# Mutating a minibinder against ribonuclease VapC

The target is the bacterial ribonuclease VapC.

Target sequence: MATYLLDTTVFSLLVKEHPGVRAGLATLELTHRIVICTVVRGEVLYGLELMARGKKRQDLETKIMDLFSSLPCEPIPENAGDHYARIKRETERRGARLDENDLWIAATAVSLGAILVTTDSDFQRVLGLKMENWL

Starting minibinder: DVENLFRRYLLYAEVFANSDDEKEEVEEFLEEFFEEVEEEGLDEDEREELLIKIIRRMMKYLLKR

Co-folded model of the target and the binder:
Amino acid sequence: MATYLLDTTVFSLLVKEHPGVRAGLATLELTHRIVICTVVRGEVLYGLELMARGKKRQDLETKIMDLFSSLPCEPIPENAGDHYARIKRETERRGARLDENDLWIAATAVSLGAILVTTDSDFQRVLGLKMENWL
Amino acid sequence: DVENLFRRYLLYAEVFANSDDEKEEVEEFLEEFFEEVEEEGLDEDEREELLIKIIRRMMKYLLKR
Repeated sequence: MATYLLDTTVFSLLVKEHPGVRAGLATLELTHRIVICTVVRGEVLYGLELMARGKKRQDLETKIMDLFSSLPCEPIPENAGDHYARIKRETERRGARLDENDLWIAATAVSLGAILVTTDSDFQRVLGLKMENWL
Repeated sequence: DVENLFRRYLLYAEVFANSDDEKEEVEEFLEEFFEEVEEEGLDEDEREELLIKIIRRMMKYLLKR
């Protein structure tokens, strides 16, 4: 059964209750896995760190943490390092460099055999990466 | 597997339940699952099948609005 990895932007859209992301989520087979990964979790929590302390940040943090409790967070697998090296070199040679966090997200998705759910077409440049855009 | 289905249940409840009444109803669906598991002594496959039915009922309720 398929595993779907949500990237940081898609997770953030889910927090904001974007109808396209909600619709995509509701259509998945119940036996499919839906996950985030370490890098996505880190980027989301860093976004909270940038917000001024207060009620708005606290309310957002509560919603984020509730979603985290419902979504497994996959660590970076050992063989994602192999995929990271290949993907980084390939994209550099084509002048289409992904930033470091995107490289690790792509490498994790490939390592898991997961479908990366993203709105960023730059991931189309990654050989061996399955992806969907739910928008 | 049962664990993955429970995570899906929790995710859908978090995403699609918008009011205290809806959250309370969703909790009642889950309580029904636990009661039936205990009363009937359901095995792993039976628990999976029951949880799938409960998730579908929850989503029908939450999306009907």

All structures and binding effects described here, however plausible, are computed predictions rather than measurements.

## R7V and E14P

If the R7V/E14P candidate were made, would it lose grip on the target? Yes, its predicted grip loosens sharply, and no reliable complex emerges. In the binder's first helix, Arg7 originally rests against target Pro72, and Glu14 against target Asp66 and Leu67. Proline lacks the backbone hydrogen a helix needs, making E14P the likelier culprit, though the two mutations are not tested separately. The starting design remains the baseline.

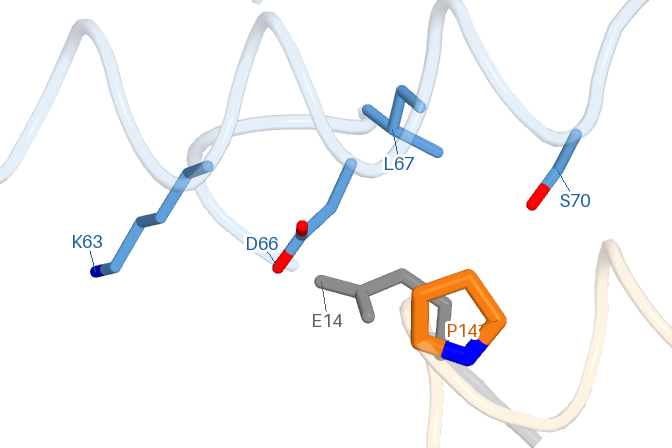
E14P beside target Asp66, Leu67 and Ser70, with the old side chain gray, the new one orange and target residues blue. In every panel, a dashed line is a polar contact in that particular model; the text counts only contacts that most of the models share.

## R8V, V15L and F16D

Is R8V/V15L/F16D worth synthesizing for tighter binding? No, it is predicted to bind far worse, with no convincing placement. Binder Arg8 normally hydrogen-bonds to the backbone of target Leu28, Glu29 and His32, which valine's side chain cannot do. Further along the helix, leucine may crowd Val15's spot against target Leu14 and Leu25, while aspartate replaces a ring that covers target Arg22 and Ala26.

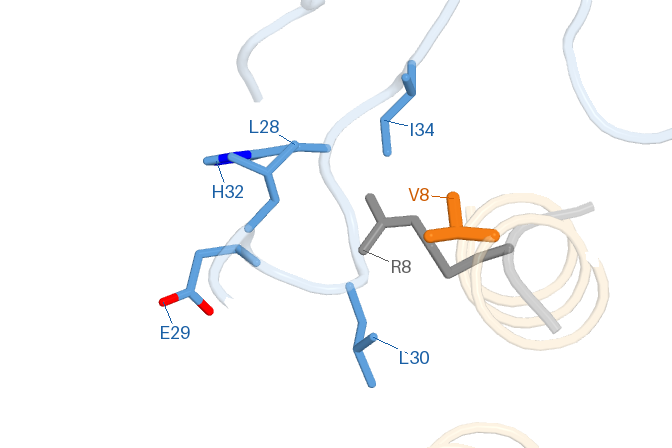
R8V, overlaid on the baseline pose, near target Leu28, Glu29 and His32.

## L11M, F16M and I52E

Do L11M, F16M and I52E bring stronger binding than the baseline's? No, computed binding weakens greatly, and the binder's position becomes uncertain. Binder Leu11 sits among target Leu25, Ser70 and Leu71, and flexible methionines may fit less snugly there and at position 16. In the third helix, I52E puts a charge where isoleucine meets the target's nonpolar Leu30.

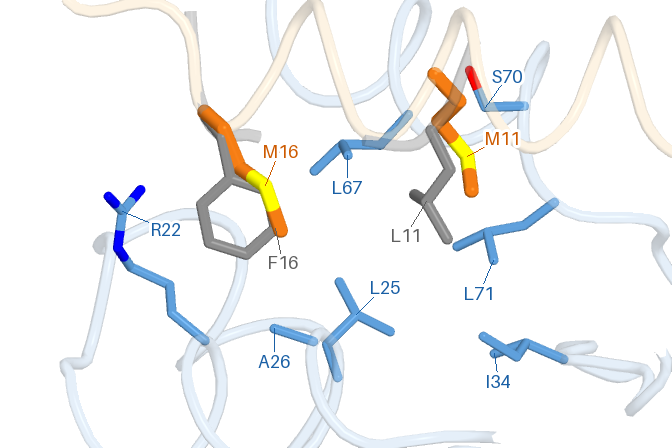
L11M and F16M, overlaid on the baseline pose, with target Arg22, Leu25, Ala26 and Leu71.

## Y12L and V15R

Would Y12L with V15R loosen the binder's hold? Yes, the modelled hold is much weaker, with no dependable bound structure. Binder Tyr12 lies against target Leu25 and Ala26 and hydrogen-bonds to the Leu25 backbone, whereas leucine offers neither ring nor hydroxyl. Arginine, meanwhile, is probably too long and polar for valine's place between target leucines.

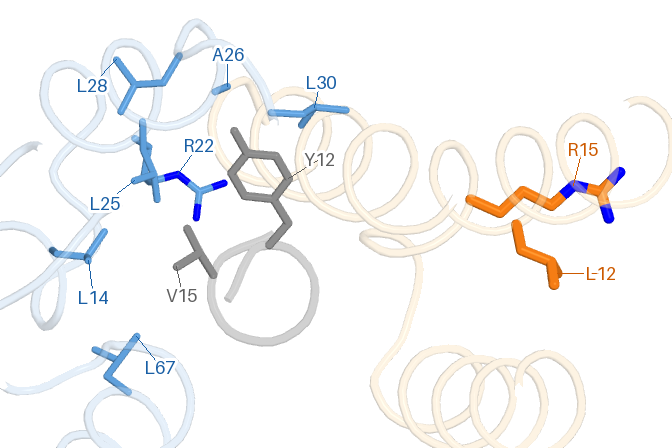
V15R and Y12L, overlaid on the baseline pose, near target Leu14, Arg22 and Leu25.

## R7Y and E14T

Is R7Y/E14T worth making if the goal is tighter binding? Yes, likely so: predicted binding improves, and this candidate becomes the baseline. Binder Tyr7 spreads across target Ser70, Leu71 and Pro72, where arginine reached only Pro72. Binder Thr14 still meets target Asp66 and Leu67, but removes a negative charge beside that aspartate and hydrogen-bonds to target Ser70.

Nearby, binder Asn4 now touches target Arg33, and binder Leu10 settles against target Ser70 with a backbone hydrogen bond. Broader packing and reduced repulsion could both contribute.

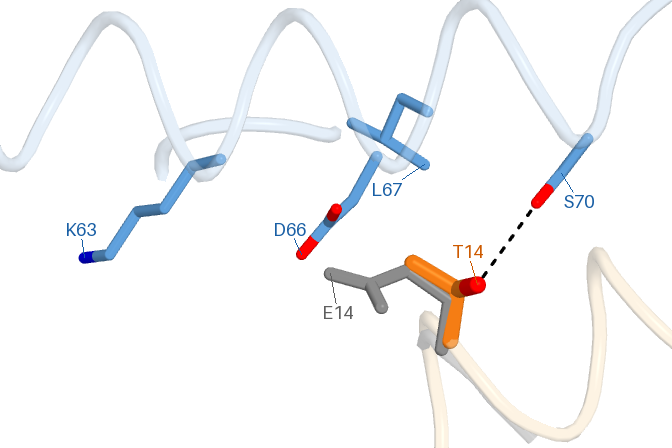
E14T with target Lys63, Asp66, Leu67 and Ser70.

## I54T

Does I54T strengthen binding beyond the new baseline? Yes, stronger binding is predicted, and the mutation is carried forward. Neither isoleucine nor threonine at this third-helix position makes lasting contact with the target, and binder Ile52 even eases away from target Leu30. The contacts do not explain the gain.

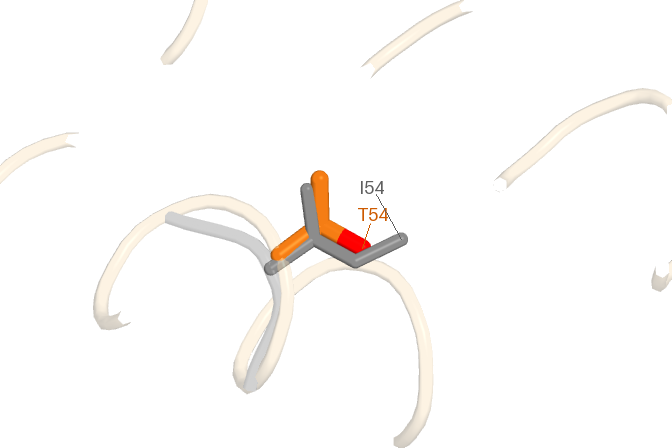
I54T, with no target residue close enough to draw.

## L10S, A13K and V37A

Would a candidate carrying L10S, A13K and V37A lose grip? No, its grip is expected to tighten, and all three join the baseline. Binder Ser10 retains the packing and backbone hydrogen bond to target Ser70 and adds a bond through its hydroxyl. Binder Tyr12 also reaches target Leu30. Binder positions 13 and 37, in the first and second helices, stay off the interface, so the serine is a plausible but unproven cause.

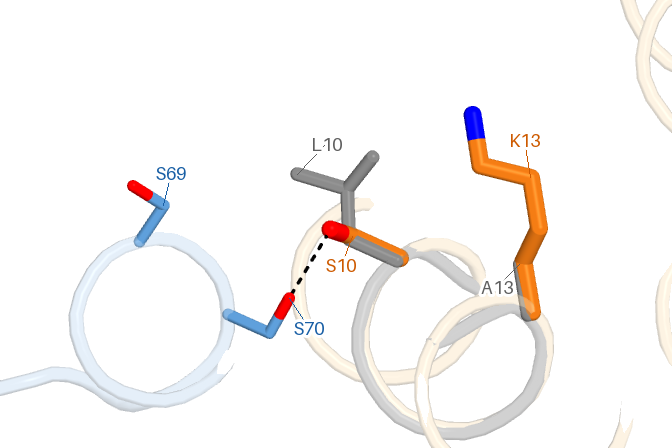
L10S and A13K with target Ser69 and Ser70.

## L11V, I52V and I55P

Does L11V/I52V/I55P merit synthesis as a tighter binder? No, it is predicted to bind much worse and finds no trustworthy pose. Valine shortens binder Leu11's reach toward target Leu25 and Leu71. Proline may distort the third helix where binder Ile55 meets target Leu30. Binder Ile52 only grazes that leucine, so trimming it probably matters less.

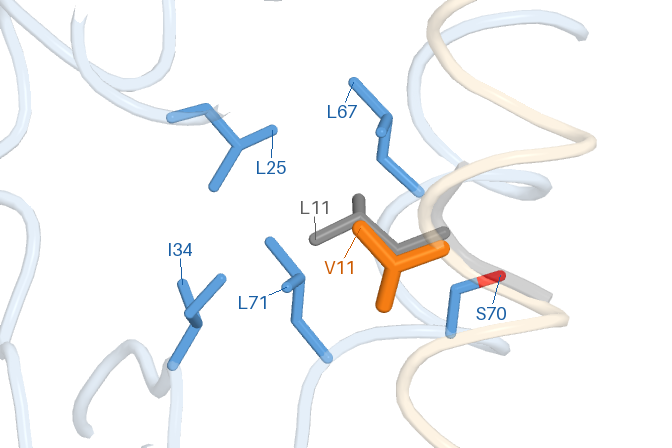
L11V among target Leu25, Ile34, Leu67 and Leu71.

## N4K

Does N4K produce stronger binding than the baseline? No, modelled binding weakens. Early in the first helix, binder Asn4 hydrogen-bonds to the backbone of target His32. Lysine loses that bond and, while still touching target Arg33, brings like charges together. Binder Tyr12 also loses target Leu30. A short, neutral polar group seems better suited here.

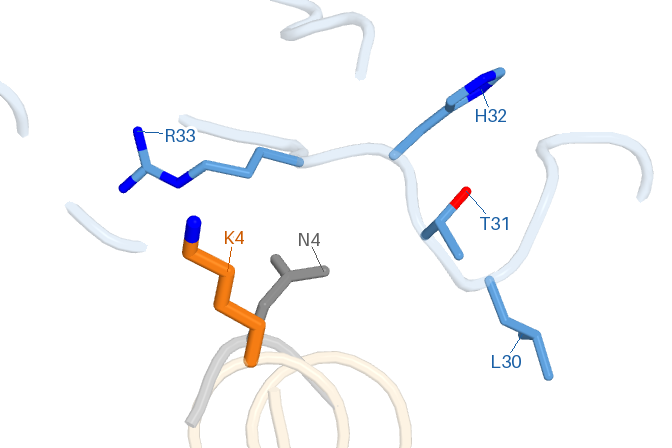
N4K near target Thr31, His32 and Arg33.

## Y9A, E27D and E39R

Would Y9A, E27D and E39R together cost the binder its grip? No, the predicted grip stays about the same, and the baseline stands. None of these positions in the first two helices steadily touches the target, before or after. Binder Tyr12 does lose its contacts with target Leu25 and Ala26, so not every lost contact carries a visible cost.

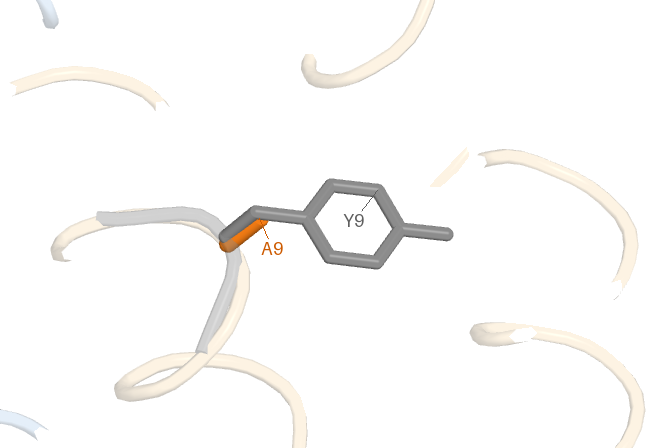
Y9A, with no target residue near enough to show.

## D20E

Is D20E worth synthesizing to gain affinity? Probably not; computed binding looks unchanged, and the mutation is not kept. This second-helix side chain grows by one carbon, keeps its charge and still does not engage the target.

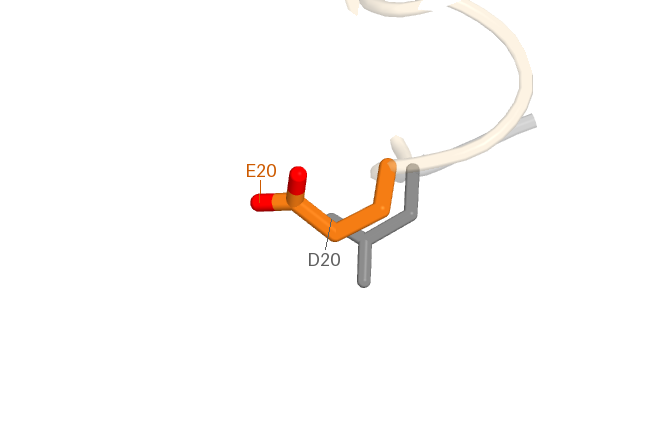
D20E, with no target residue within drawing range.

## S10L, L11Y and Y12M

Do S10L, L11Y and Y12M improve on the baseline's binding? No, predicted binding falls steeply, leaving no credible complex. S10L gives up a hydroxyl bond to target Ser70, although earlier baselines tolerate leucine here. Suspicion therefore falls more on binder Tyr11, which may be too bulky between target Leu25 and Leu71, and on the loss of binder Tyr12's ring.

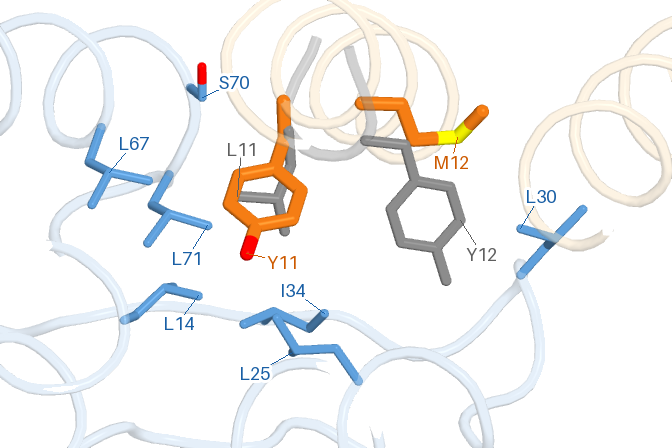
L11Y and Y12M with target Leu25, Leu30 and Leu71.

## D21E

If the D21E candidate were made, would its hold slacken? No, the modelled hold is about the same, so the baseline stays. Neither acid at this second-helix position has a persistent partner on the target.

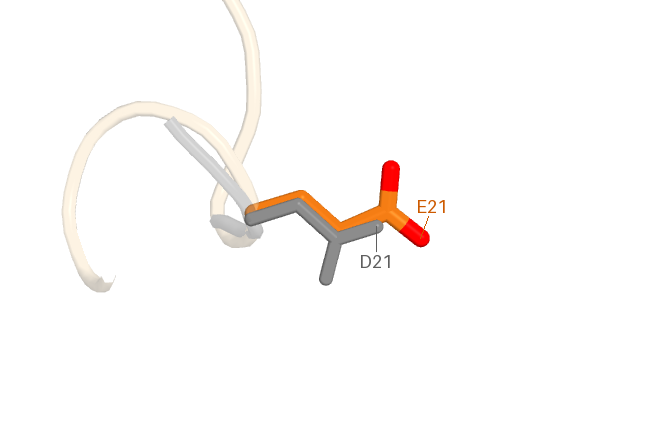
D21E, with no target residue close enough to appear.

## S10A, Y12F and V15P

Would S10A/Y12F/V15P be worth making for tighter binding? No, far weaker binding is expected, and the binder cannot be placed reliably. Alanine and phenylalanine remove the hydroxyls directed at target Ser70 and the target Leu25 backbone. Proline may also bend the first helix where binder Val15 touches target Leu14 and makes a backbone hydrogen bond to target Arg22.

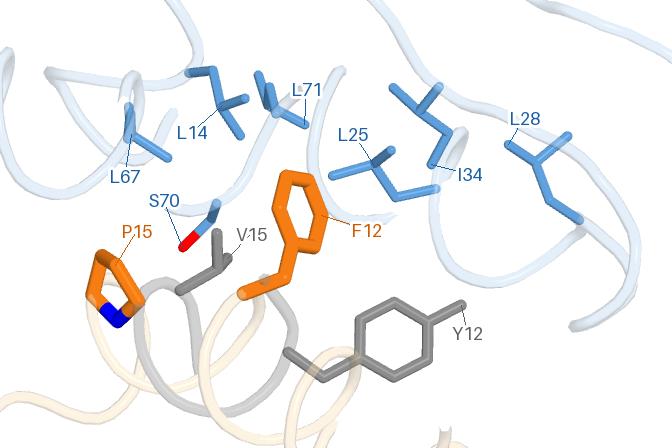
Y12F and V15P near target Leu14, Leu25 and Leu28.

## L5E, Y7I and V15A

Does stronger binding result from L5E, Y7I and V15A? No, computed binding is far poorer, with no well-defined pose. Binder Leu5 leans on target Leu30, an unpromising neighbor for glutamate. The other mutations shrink side chains that cover target Pro72 and Leu14, so nonpolar packing probably suffers along the whole helix.

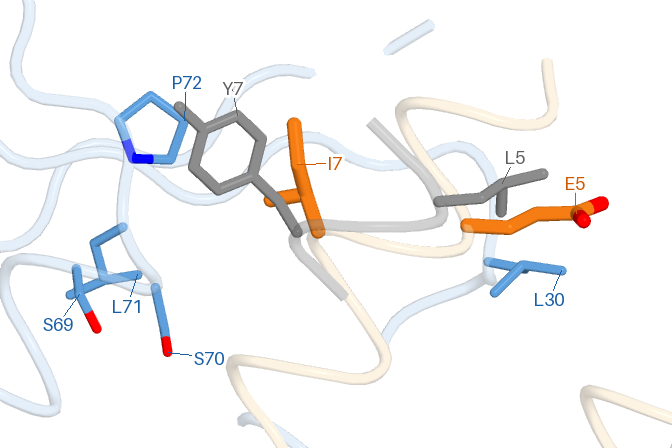
Y7I and L5E with target Leu30, Ser70, Leu71 and Pro72.

## D20E and D21E

Would combining D20E and D21E weaken the grip? No, the predicted grip roughly matches the baseline's, and the pair is not adopted. Together, as separately, these mutations preserve charge and form no lasting target contact.

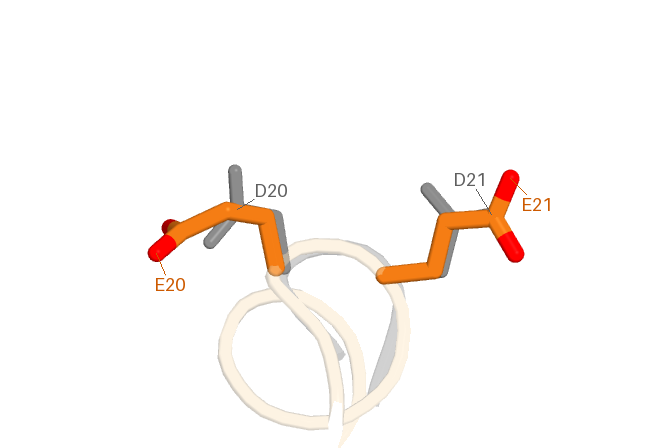
D20E and D21E, with no target residue near enough to draw.

## Y7N, V26A and I52K

Is Y7N/V26A/I52K worth synthesizing for a firmer hold? No, it is predicted to bind worse. Binder Asn7 merely brushes target Ser69, Ser70 and Pro72. Binder Ser10 loses its packing and backbone bond to target Ser70, and binder Tyr12 leaves target Leu30. Binder Lys52 and Arg56 now meet that leucine, while binder position 26 remains uninvolved. The added contacts apparently cannot offset the losses along the first helix.

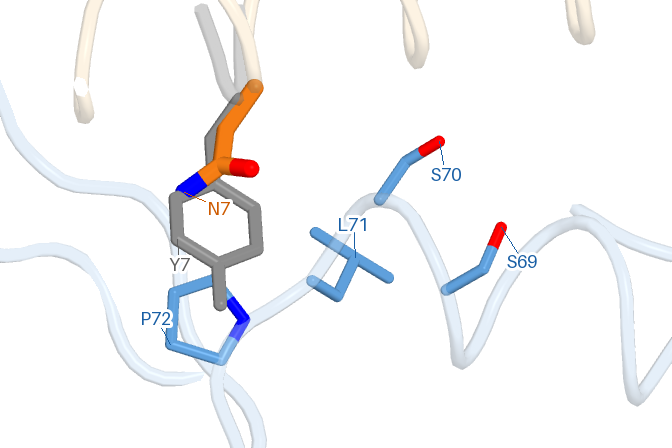
Y7N beside target Ser69, Ser70, Leu71 and Pro72.

## L11M and R56G

Do L11M and R56G bring tighter binding than the baseline's? No, modelled binding weakens. Binder Met11 keeps target Leu25 and Leu71 but loses Ser70, and binder Tyr12 no longer lies against target Leu25, Ala26 or Leu30. Glycine removes binder Arg56's glancing touch on target Leu30 and may loosen the third helix. Because a bound pose survives here, L11M alone probably does not explain the larger drop with F16M and I52E.

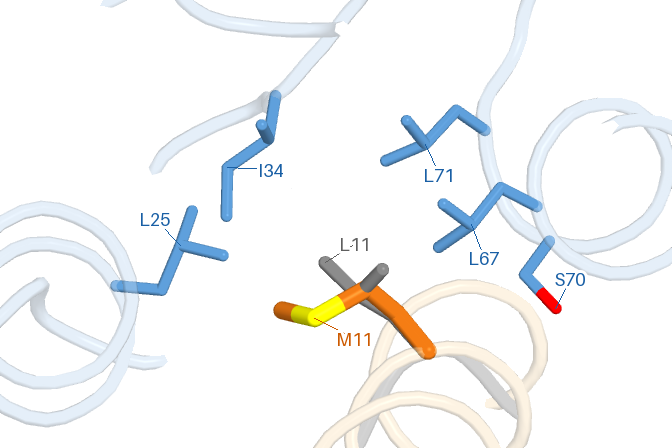
L11M among target Leu25, Ser70 and Leu71.

## L11E and F16L

Would the L11E/F16L candidate lose grip on the target? Yes, its predicted grip loosens drastically, and no reliable arrangement remains. Burying glutamate between target Leu25 and Leu71 is likely costly, and removing binder Phe16's ring from target Arg22 and Ala26 may add to the loss.

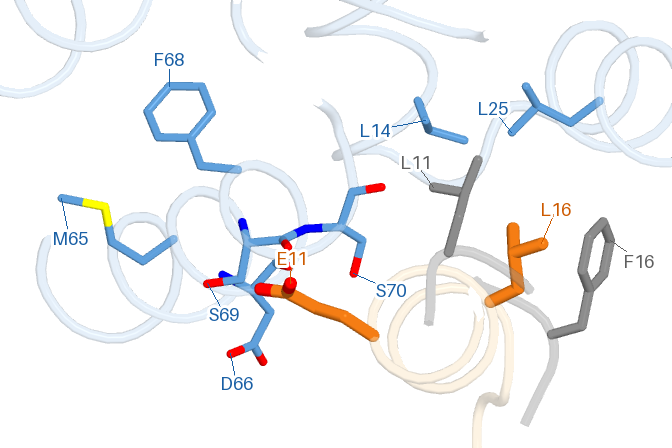
L11E and F16L, overlaid on the baseline pose, with target Leu14, Leu25, Asp66 and Ser70.

## What VapC wants from a binder

The best design carries R7Y, L10S, A13K, E14T, V37A and I54T. It is predicted to bind far better than the starting design, through a confidently modelled interface.

Final sequence: DVENLFYRYSLYKTVFANSDDEKEEVEEFLEEFFEEAEEEGLDEDEREELLIKTIRRMMKYLLKR

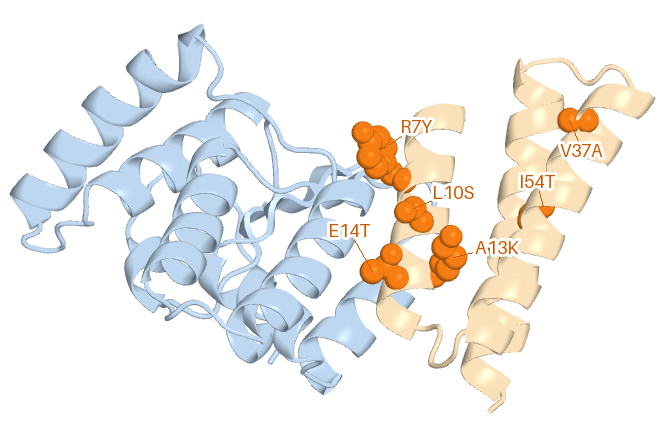
The whole final complex, with the target pale blue, the binder pale orange and side chains that differ from the start as orange spheres.

The predictions favor a helix that lays well-sized nonpolar side chains on the target's leucine-rich surface. Binder Leu11 meets target Leu25 and Leu71, binder Val15 meets target Leu14, and the rings of binder Tyr12 and Phe16 lie around target Ala26. Binder Leu5 and, from the third helix, Ile55 cover target Leu30, while a broad aromatic at binder position 7 spans target Ser70 to Pro72.

Around this packing, they favor specific hydrogen bonds: binder Asn4 and Arg8 to the backbone of the target loop running from Leu28 to His32, and small hydroxyl side chains at binder positions 10 and 14 to target Ser70. Binder positions 20 and 21 accept either acid.

The predictions disfavor proline in the contacting helices, charges or altered shapes at binder positions 11 and 15, and like charges beside target Arg33 or Asp66. Most of these preferences are inferred from mutations made together, so the overall pattern is better supported than any one residue's share in it.